The target is a TIR domain-containing protein from Rotaria socialis.

Target sequence: MMSYEPGNQSFVHDVYEELKKEHIPVSKNKPLGDMNTFSKRAAEITNSLAICVIMTQAYQASELAEKELGFAHKEKIPLIPCLLTPDWKPTGWLALLTANLEQIVFQSSDPMSRAESMNELVNHIRVTILRVPAFQFPGKTTPFKSHI

Starting binder: MKIEEVEVRKLAKGVYVAKVTAEMELDDLIEAVEEIVEEILEEYDLDDAKLLLLALRFRDSDGKEYEAYFKVSKDKKRGKIADIELFKLKRLQ

Modelled complex:
């Protein structure tokens, strides 16, 4: 799931296309501010293996973003912070929720650095998926014992 | 190489995750992972796999511990051999 302000939809589209190319299961979700019901949004969060957080000054200023991430944190959904502007740092509630997390920083001035950051994001998502406990998956295969 | 534990889970249609613990030398990693992947694909009947994500935790004879992360996909060309990419390797000690 992607948590983002509408102004970042182009970037989120690029992330979605990369995840789809890599066969990572992702459902396209709406940006902040398009709320059909709180229960529907809450269900999207709780059914997510991870939430990519597109951190901008506008995102941090959003009360809807604070509510959404506060809920995700309470539900223990893994957060993956993405910084689109490396000369800005989160403060307040956003800094608190992301303090102990590795951040993926996107350089705006270098297309090659942007591609490297996208690959780093995809790899971080892969690791996060691998770390999800088995009891959180519906439908589970039985482990087998191996020997020398 | 000594395989200690294997866990395989289905994440979605055609998408699987596996966790493996083993004893091996770092120098043998690539050859070992090829054998491990082949065994997983056969033992768990994963013919429909578009993606297998693999975490391999292993210890060498010196007691150094590592975790290696692989992306496994079907080779579109030649169509018969899994394409295995190491995308992260870290030392845990």

All structures and binding outcomes here are computed predictions, not measurements.

## Variant 1: F87H

F87H is modeled and appears to impair binding severely. Binder Phe87, on the fifth strand, packs against the target's helical Asn123 and Arg126. With histidine, no reliable pose emerges, perhaps because a smaller, more polar ring covers this surface poorly.

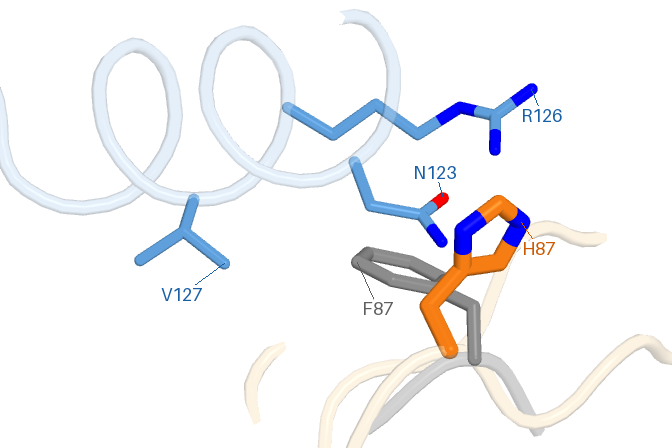
F87H overlaid on the incumbent's pose near target Asn123, Arg126 and Val127, with the old side chain gray, the new one orange and target residues blue. The close-ups each come from a single predicted structure, whose polar contacts are dashed; the text goes by what most predictions agree on, which may be fewer bonds.

## Variant 2: L11D

For L11D, predicted binding falls far below the incumbent's. Binder Leu11, on the first strand, rests among target Pro25, Leu49, Ile129 and Phe137. Aspartate yields no dependable complex, probably because it puts a charge in a nonpolar pocket.

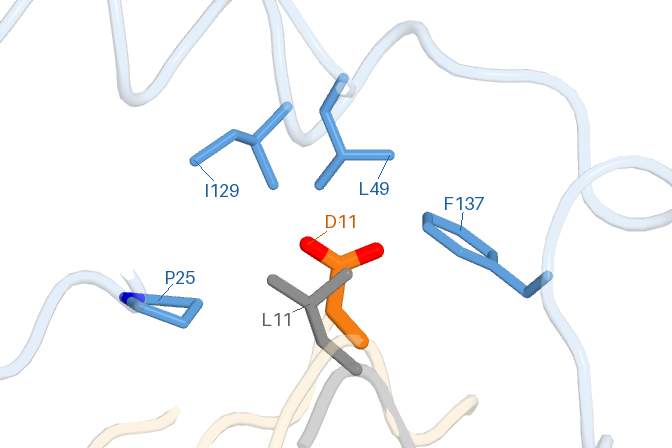
L11D overlaid on the incumbent's pose near target Pro25, Leu49, Ile129 and Phe137.

## Variant 3: I3L, E39Q, L53F

After I3L, E39Q and L53F, the modeled interface is plausibly much less stable. Binder Ile3 and Glu39 only graze target Ser146 and Phe144 respectively, while Leu53, on the third strand, lies against target Arg126 and Leu130. No pose is convincing, and the edits' effects cannot be separated here.

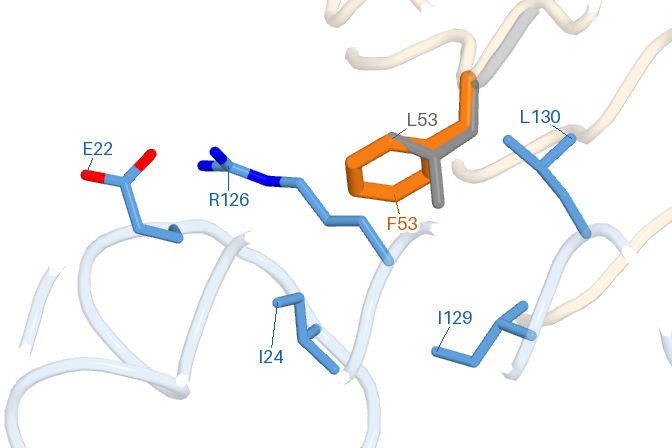
L53F overlaid on the incumbent's pose near target Arg126, Ile129 and Leu130.

## Variant 4: A55W

A55W appears to weaken modeled binding sharply. Binder Ala55, also on the third strand, meets target Leu130 with just a methyl group. Tryptophan leaves the docking uncertain, suggesting there is no room for its bulk.

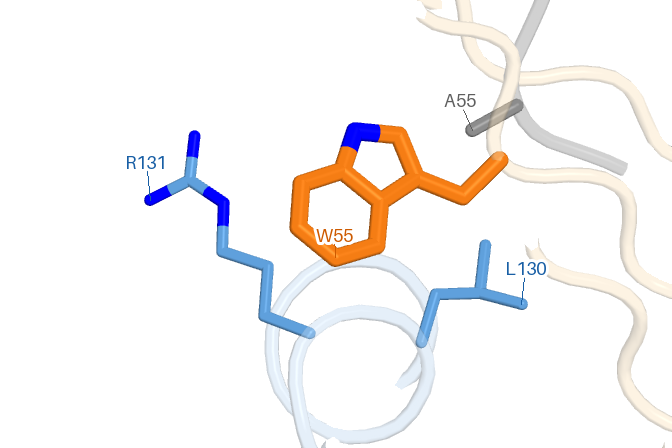
A55W near target Leu130 and Arg131.

## Variant 5: V17I

For V17I, predicted binding is about level with the incumbent's, and the edit is not kept. Binder Val17, on the second strand, touches target Leu130. The longer isoleucine also reaches target Phe137, without evident benefit.

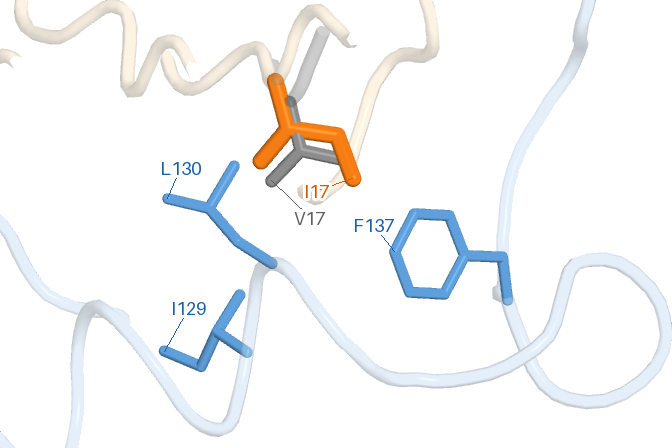
V17I near target Leu130 and Phe137.

## Variant 6: R9Q, K19A, L51Q

With R9Q, K19A and L51Q, the modeled interface is plausibly far less stable. In the incumbent, Arg9 and Lys19 hydrogen-bond to the target backbone at Val132 and Leu130 respectively, and Leu51 leans on target His23. The variant has no reliable pose, and no single edit can be blamed.

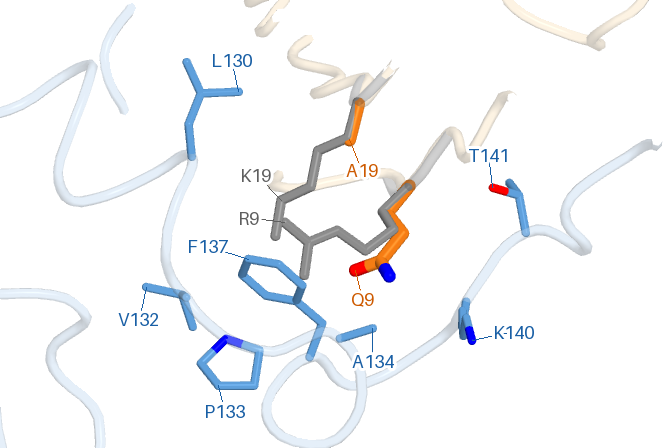
R9Q and K19A overlaid on the incumbent's pose near target Leu130, Val132 and Phe137.

## Variant 7: R9S

R9S appears to enhance modeled binding, and this variant becomes the incumbent. On the binder's first strand, serine gives up arginine's hydrogen bond to target Val132 and its packing on Ala134, keeping Phe137. Binder Lys19 takes over the Val132 backbone bond and Val17 reaches target Phe137, which may outweigh the lost contacts of binder Val6 with target Phe144 and binder Leu11 with target Leu49.

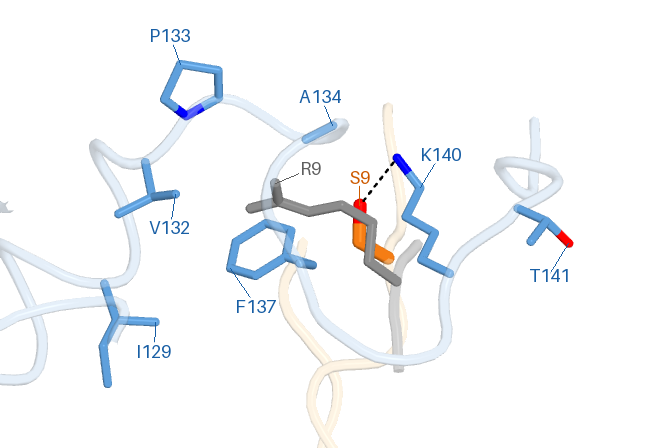
R9S near target Val132, Ala134 and Phe137.

## Variant 8: S9F, L29A, K71N

For S9F, L29A and K71N together, the prediction is rough parity, so the incumbent stays. Binder Phe9 touches target Ala134 as well as Phe137, and helical position 29 makes no lasting contact either way. Binder Asn71 trades lysine's salt bridge with target Glu22 for a hydrogen bond and packing with Arg126. Binder Tyr69 gains a hydrogen bond to target Arg131. Gains and costs may cancel.

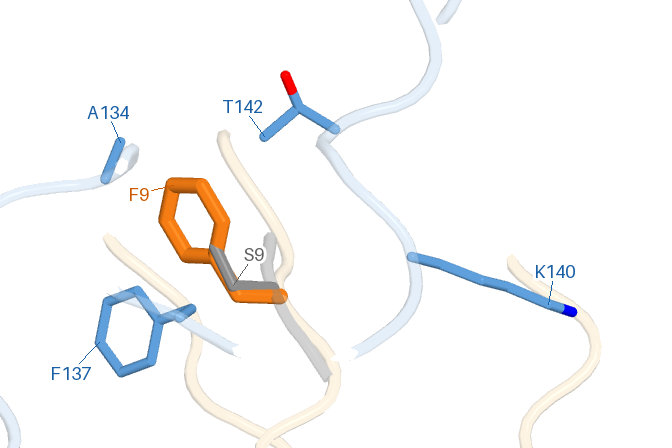
S9F near target Ala134 and Phe137.

## Variant 9: K71E

After K71E, the modeled interface is plausibly less stable. Binder Lys71, on the fourth strand, pairs with target Glu22 but lies near the positive Arg126. Glutamate pairs with Arg126 but lies near the negative Glu22. Reversing the charge seems only to relocate the repulsion, and binder Tyr69 bonding to target Arg131 does not compensate.

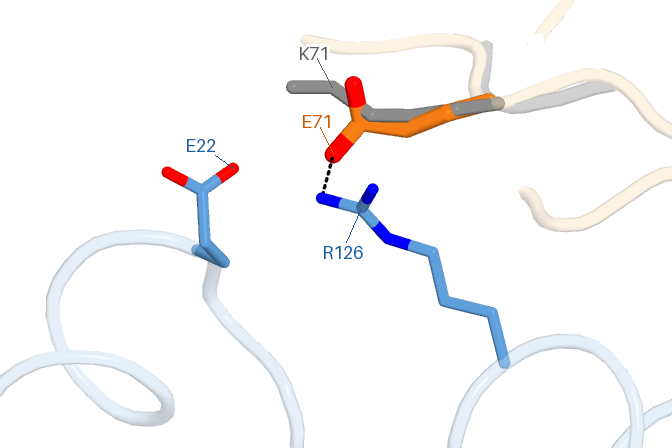
K71E near target Glu22 and Arg126.

## Variant 10: L11E

L11E appears to impair modeled binding severely. The incumbent's Leu11 contacts target Pro25, Ile129, Phe137 and Pro138. Glutamate, like aspartate, gives no trustworthy pose, so a longer side chain apparently does not make an acid acceptable here.

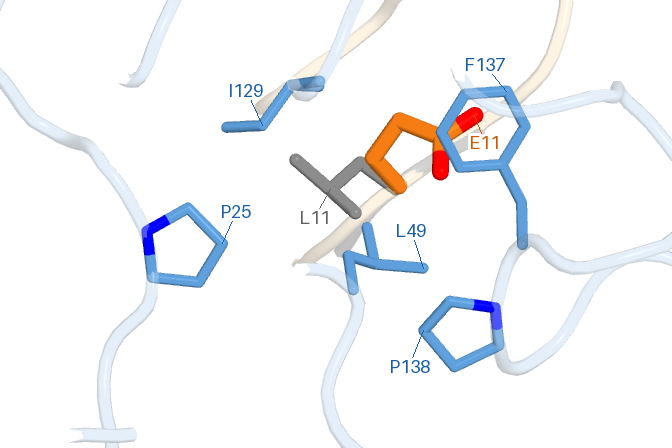
L11E overlaid on the incumbent's pose near target Pro25, Ile129, Phe137 and Pro138.

## Variant 11: A18Y, L46F, K50F

For A18Y, L46F and K50F, the prediction is a large loss. Binder Ala18 brushes target Leu130, while loop residues Leu46 and Lys50 rest on target Phe144 and His23 respectively. No credible complex forms. The added rings may crowd the interface or the binder's fold, but none is tested alone.

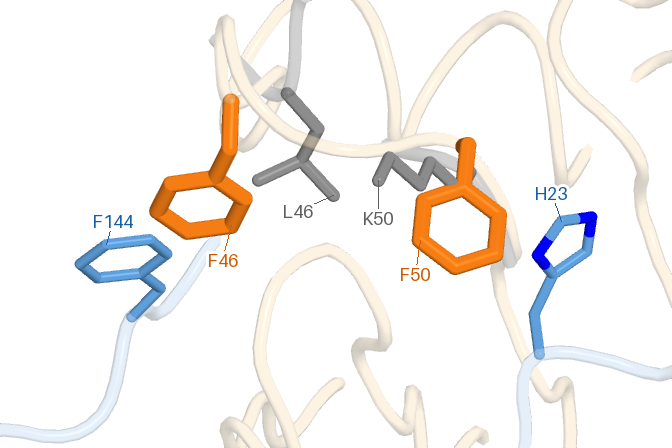
K50F and L46F overlaid on the incumbent's pose near target His23 and Phe144.

## Variant 12: K88R

After K88R, the modeled interface is plausibly much less stable. Binder Lys88, on the fifth strand, hardly reaches target Val127. Arginine packs against it, but the binder shifts position, so the closer contact may come at the expense of the overall fit.

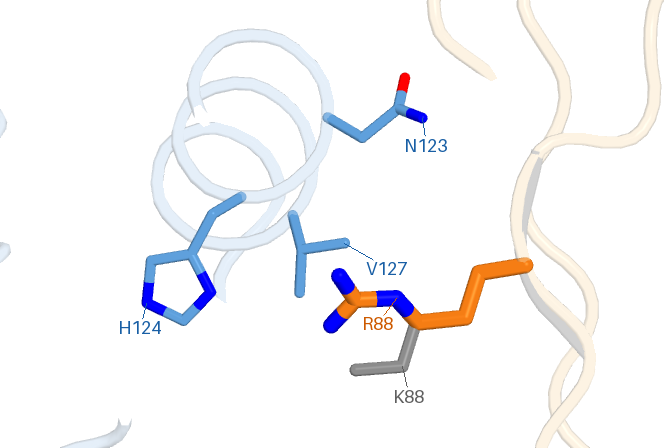
K88R near target Asn123, His124 and Val127, with the old binder overlaid on the new pose.

## Variant 13: L11I, A18V, L51V

L11I, A18V and L51V together appear to weaken modeled binding greatly. Binder Val18 and Val51 keep their predecessors' contacts, but Ile11 only skims target Pro25 and Ile129. Binder positions 9, 11 and 17 all lose target Phe137. This loosening may explain the result, despite new bonds from binder Glu67 and Tyr69 to target Arg131, though no edit is isolated.

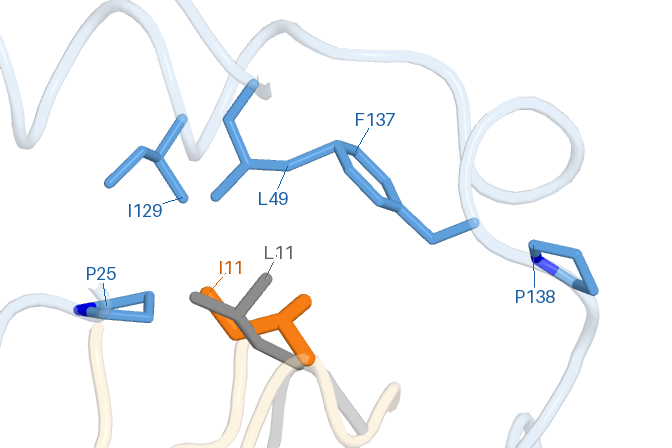
L11I near target Pro25, Ile129 and Phe137.

## Variant 14: I3L

For I3L alone, predicted binding is far below the incumbent's. Neither side chain at this first-strand binder position touches the target consistently, so contacts do not explain the loss. Leucine's weaker preference for strands is one possibility.

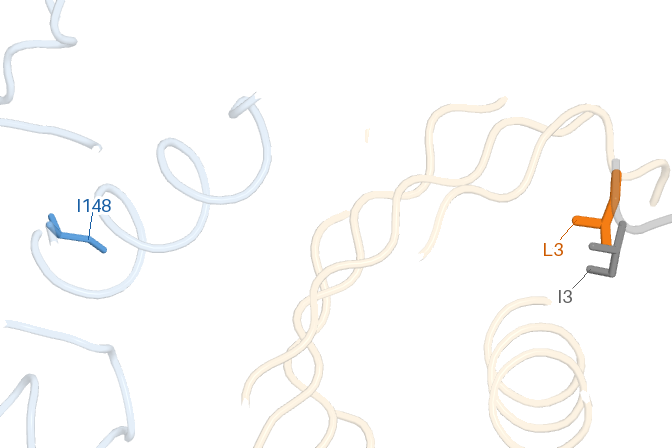
I3L near target Ile148.

## Variant 15: K10P, Y44F, K90E

With K10P, Y44F and K90E, the modeled interface is plausibly more stable, and all three carry forward. Binder Pro10 grazes target Phe137, as lysine did, and helical Phe44 retains tyrosine's packing on target Phe144. Binder Glu90 turns a like-charge encounter with target Arg131 into a salt bridge, while binder Tyr69 hydrogen-bonds to the same arginine. The charge pairing is an appealing explanation, but is not tested alone.

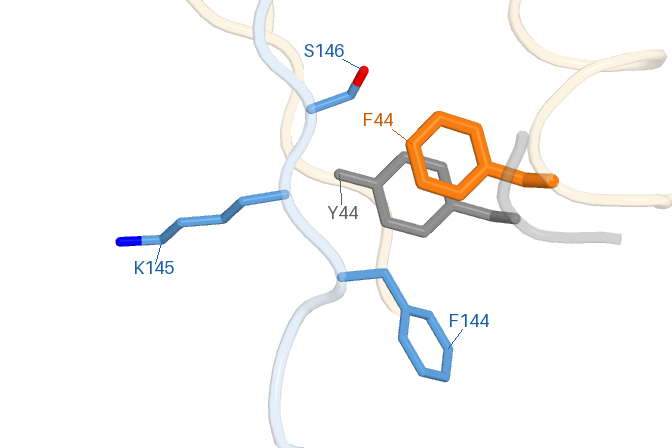
Y44F near target Phe144, Lys145 and Ser146.

## Variant 16: L11V

L11V appears to impair modeled binding and is dropped. The shorter valine keeps target Ile129 and Phe137 but loses Pro25. Although binder Val17 and Leu53 gain contacts with target Leu130 and Ile129 respectively, the pocket seems to need leucine's reach and shape.

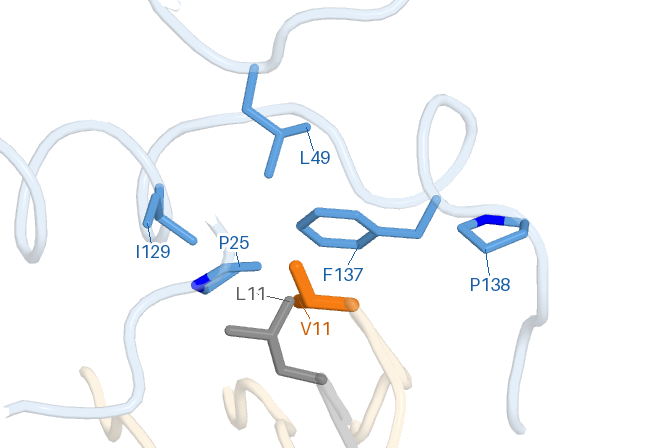
L11V near target Pro25, Ile129 and Phe137.

## Variant 17: K71N

For K71N alone, the prediction is a gain over the incumbent, and the edit is kept. Binder Asn71 forgoes the salt bridge to target Glu22 but hydrogen-bonds to and packs against Arg126. Binder Leu51 and Leu53 also gain target Ile24 and Ile129 respectively. A neutral amide probably suits a site between opposite charges. The parity of variant 8 may reflect its other edits or its different background.

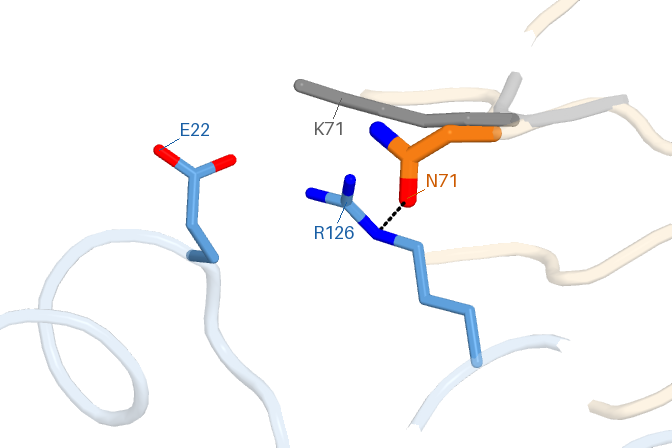
K71N near target Glu22 and Arg126.

## What the predictions favor

Variant 17 is the best design overall, carrying R9S, K10P, Y44F, K71N and K90E. Its interface is confidently modeled, and its predicted binding is far better than the starting binder's.

Final sequence: MKIEEVEVSPLAKGVYVAKVTAEMELDDLIEAVEEIVEEILEEFDLDDAKLLLLALRFRDSDGKEYEAYFNVSKDKKRGKIADIELFKLERLQ

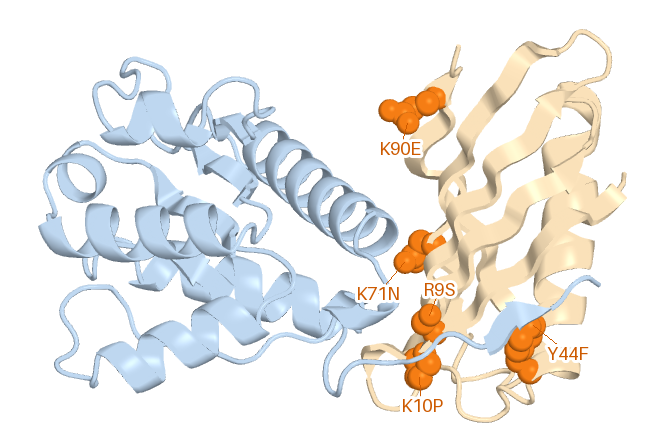
The final complex, with the target pale blue, the binder pale orange and side chains that differ from the start as orange spheres.

The predictions favor a nonpolar center. Binder Leu11 fits among target Pro25, Ile129 and Phe137, while Leu53, a small Ala55, Tyr69 and aromatic Phe87 cover the target helix from Asn123 to Leu130. Binder position 17 accepts valine or isoleucine.

Around that center, they favor serine over arginine at binder position 9, with Lys19 bonding to the target backbone, and neutral Asn71 beside target Arg126. Binder Glu90 complements target Arg131, though its individual benefit is unproven. In the final model, the binder's first strand also pairs with the target's terminal strand, through backbone bonds from Val6 to target Ser146 and Val8 to target Phe144. Binder Phe44 packs on that phenylalanine, and binder Ile3 on target Ile148.

On the binder, the predictions argue against acids or valine at 11, tryptophan at 55, histidine at 87 and either charge at 71. Even the conservative I3L and K88R edits carry large predicted costs.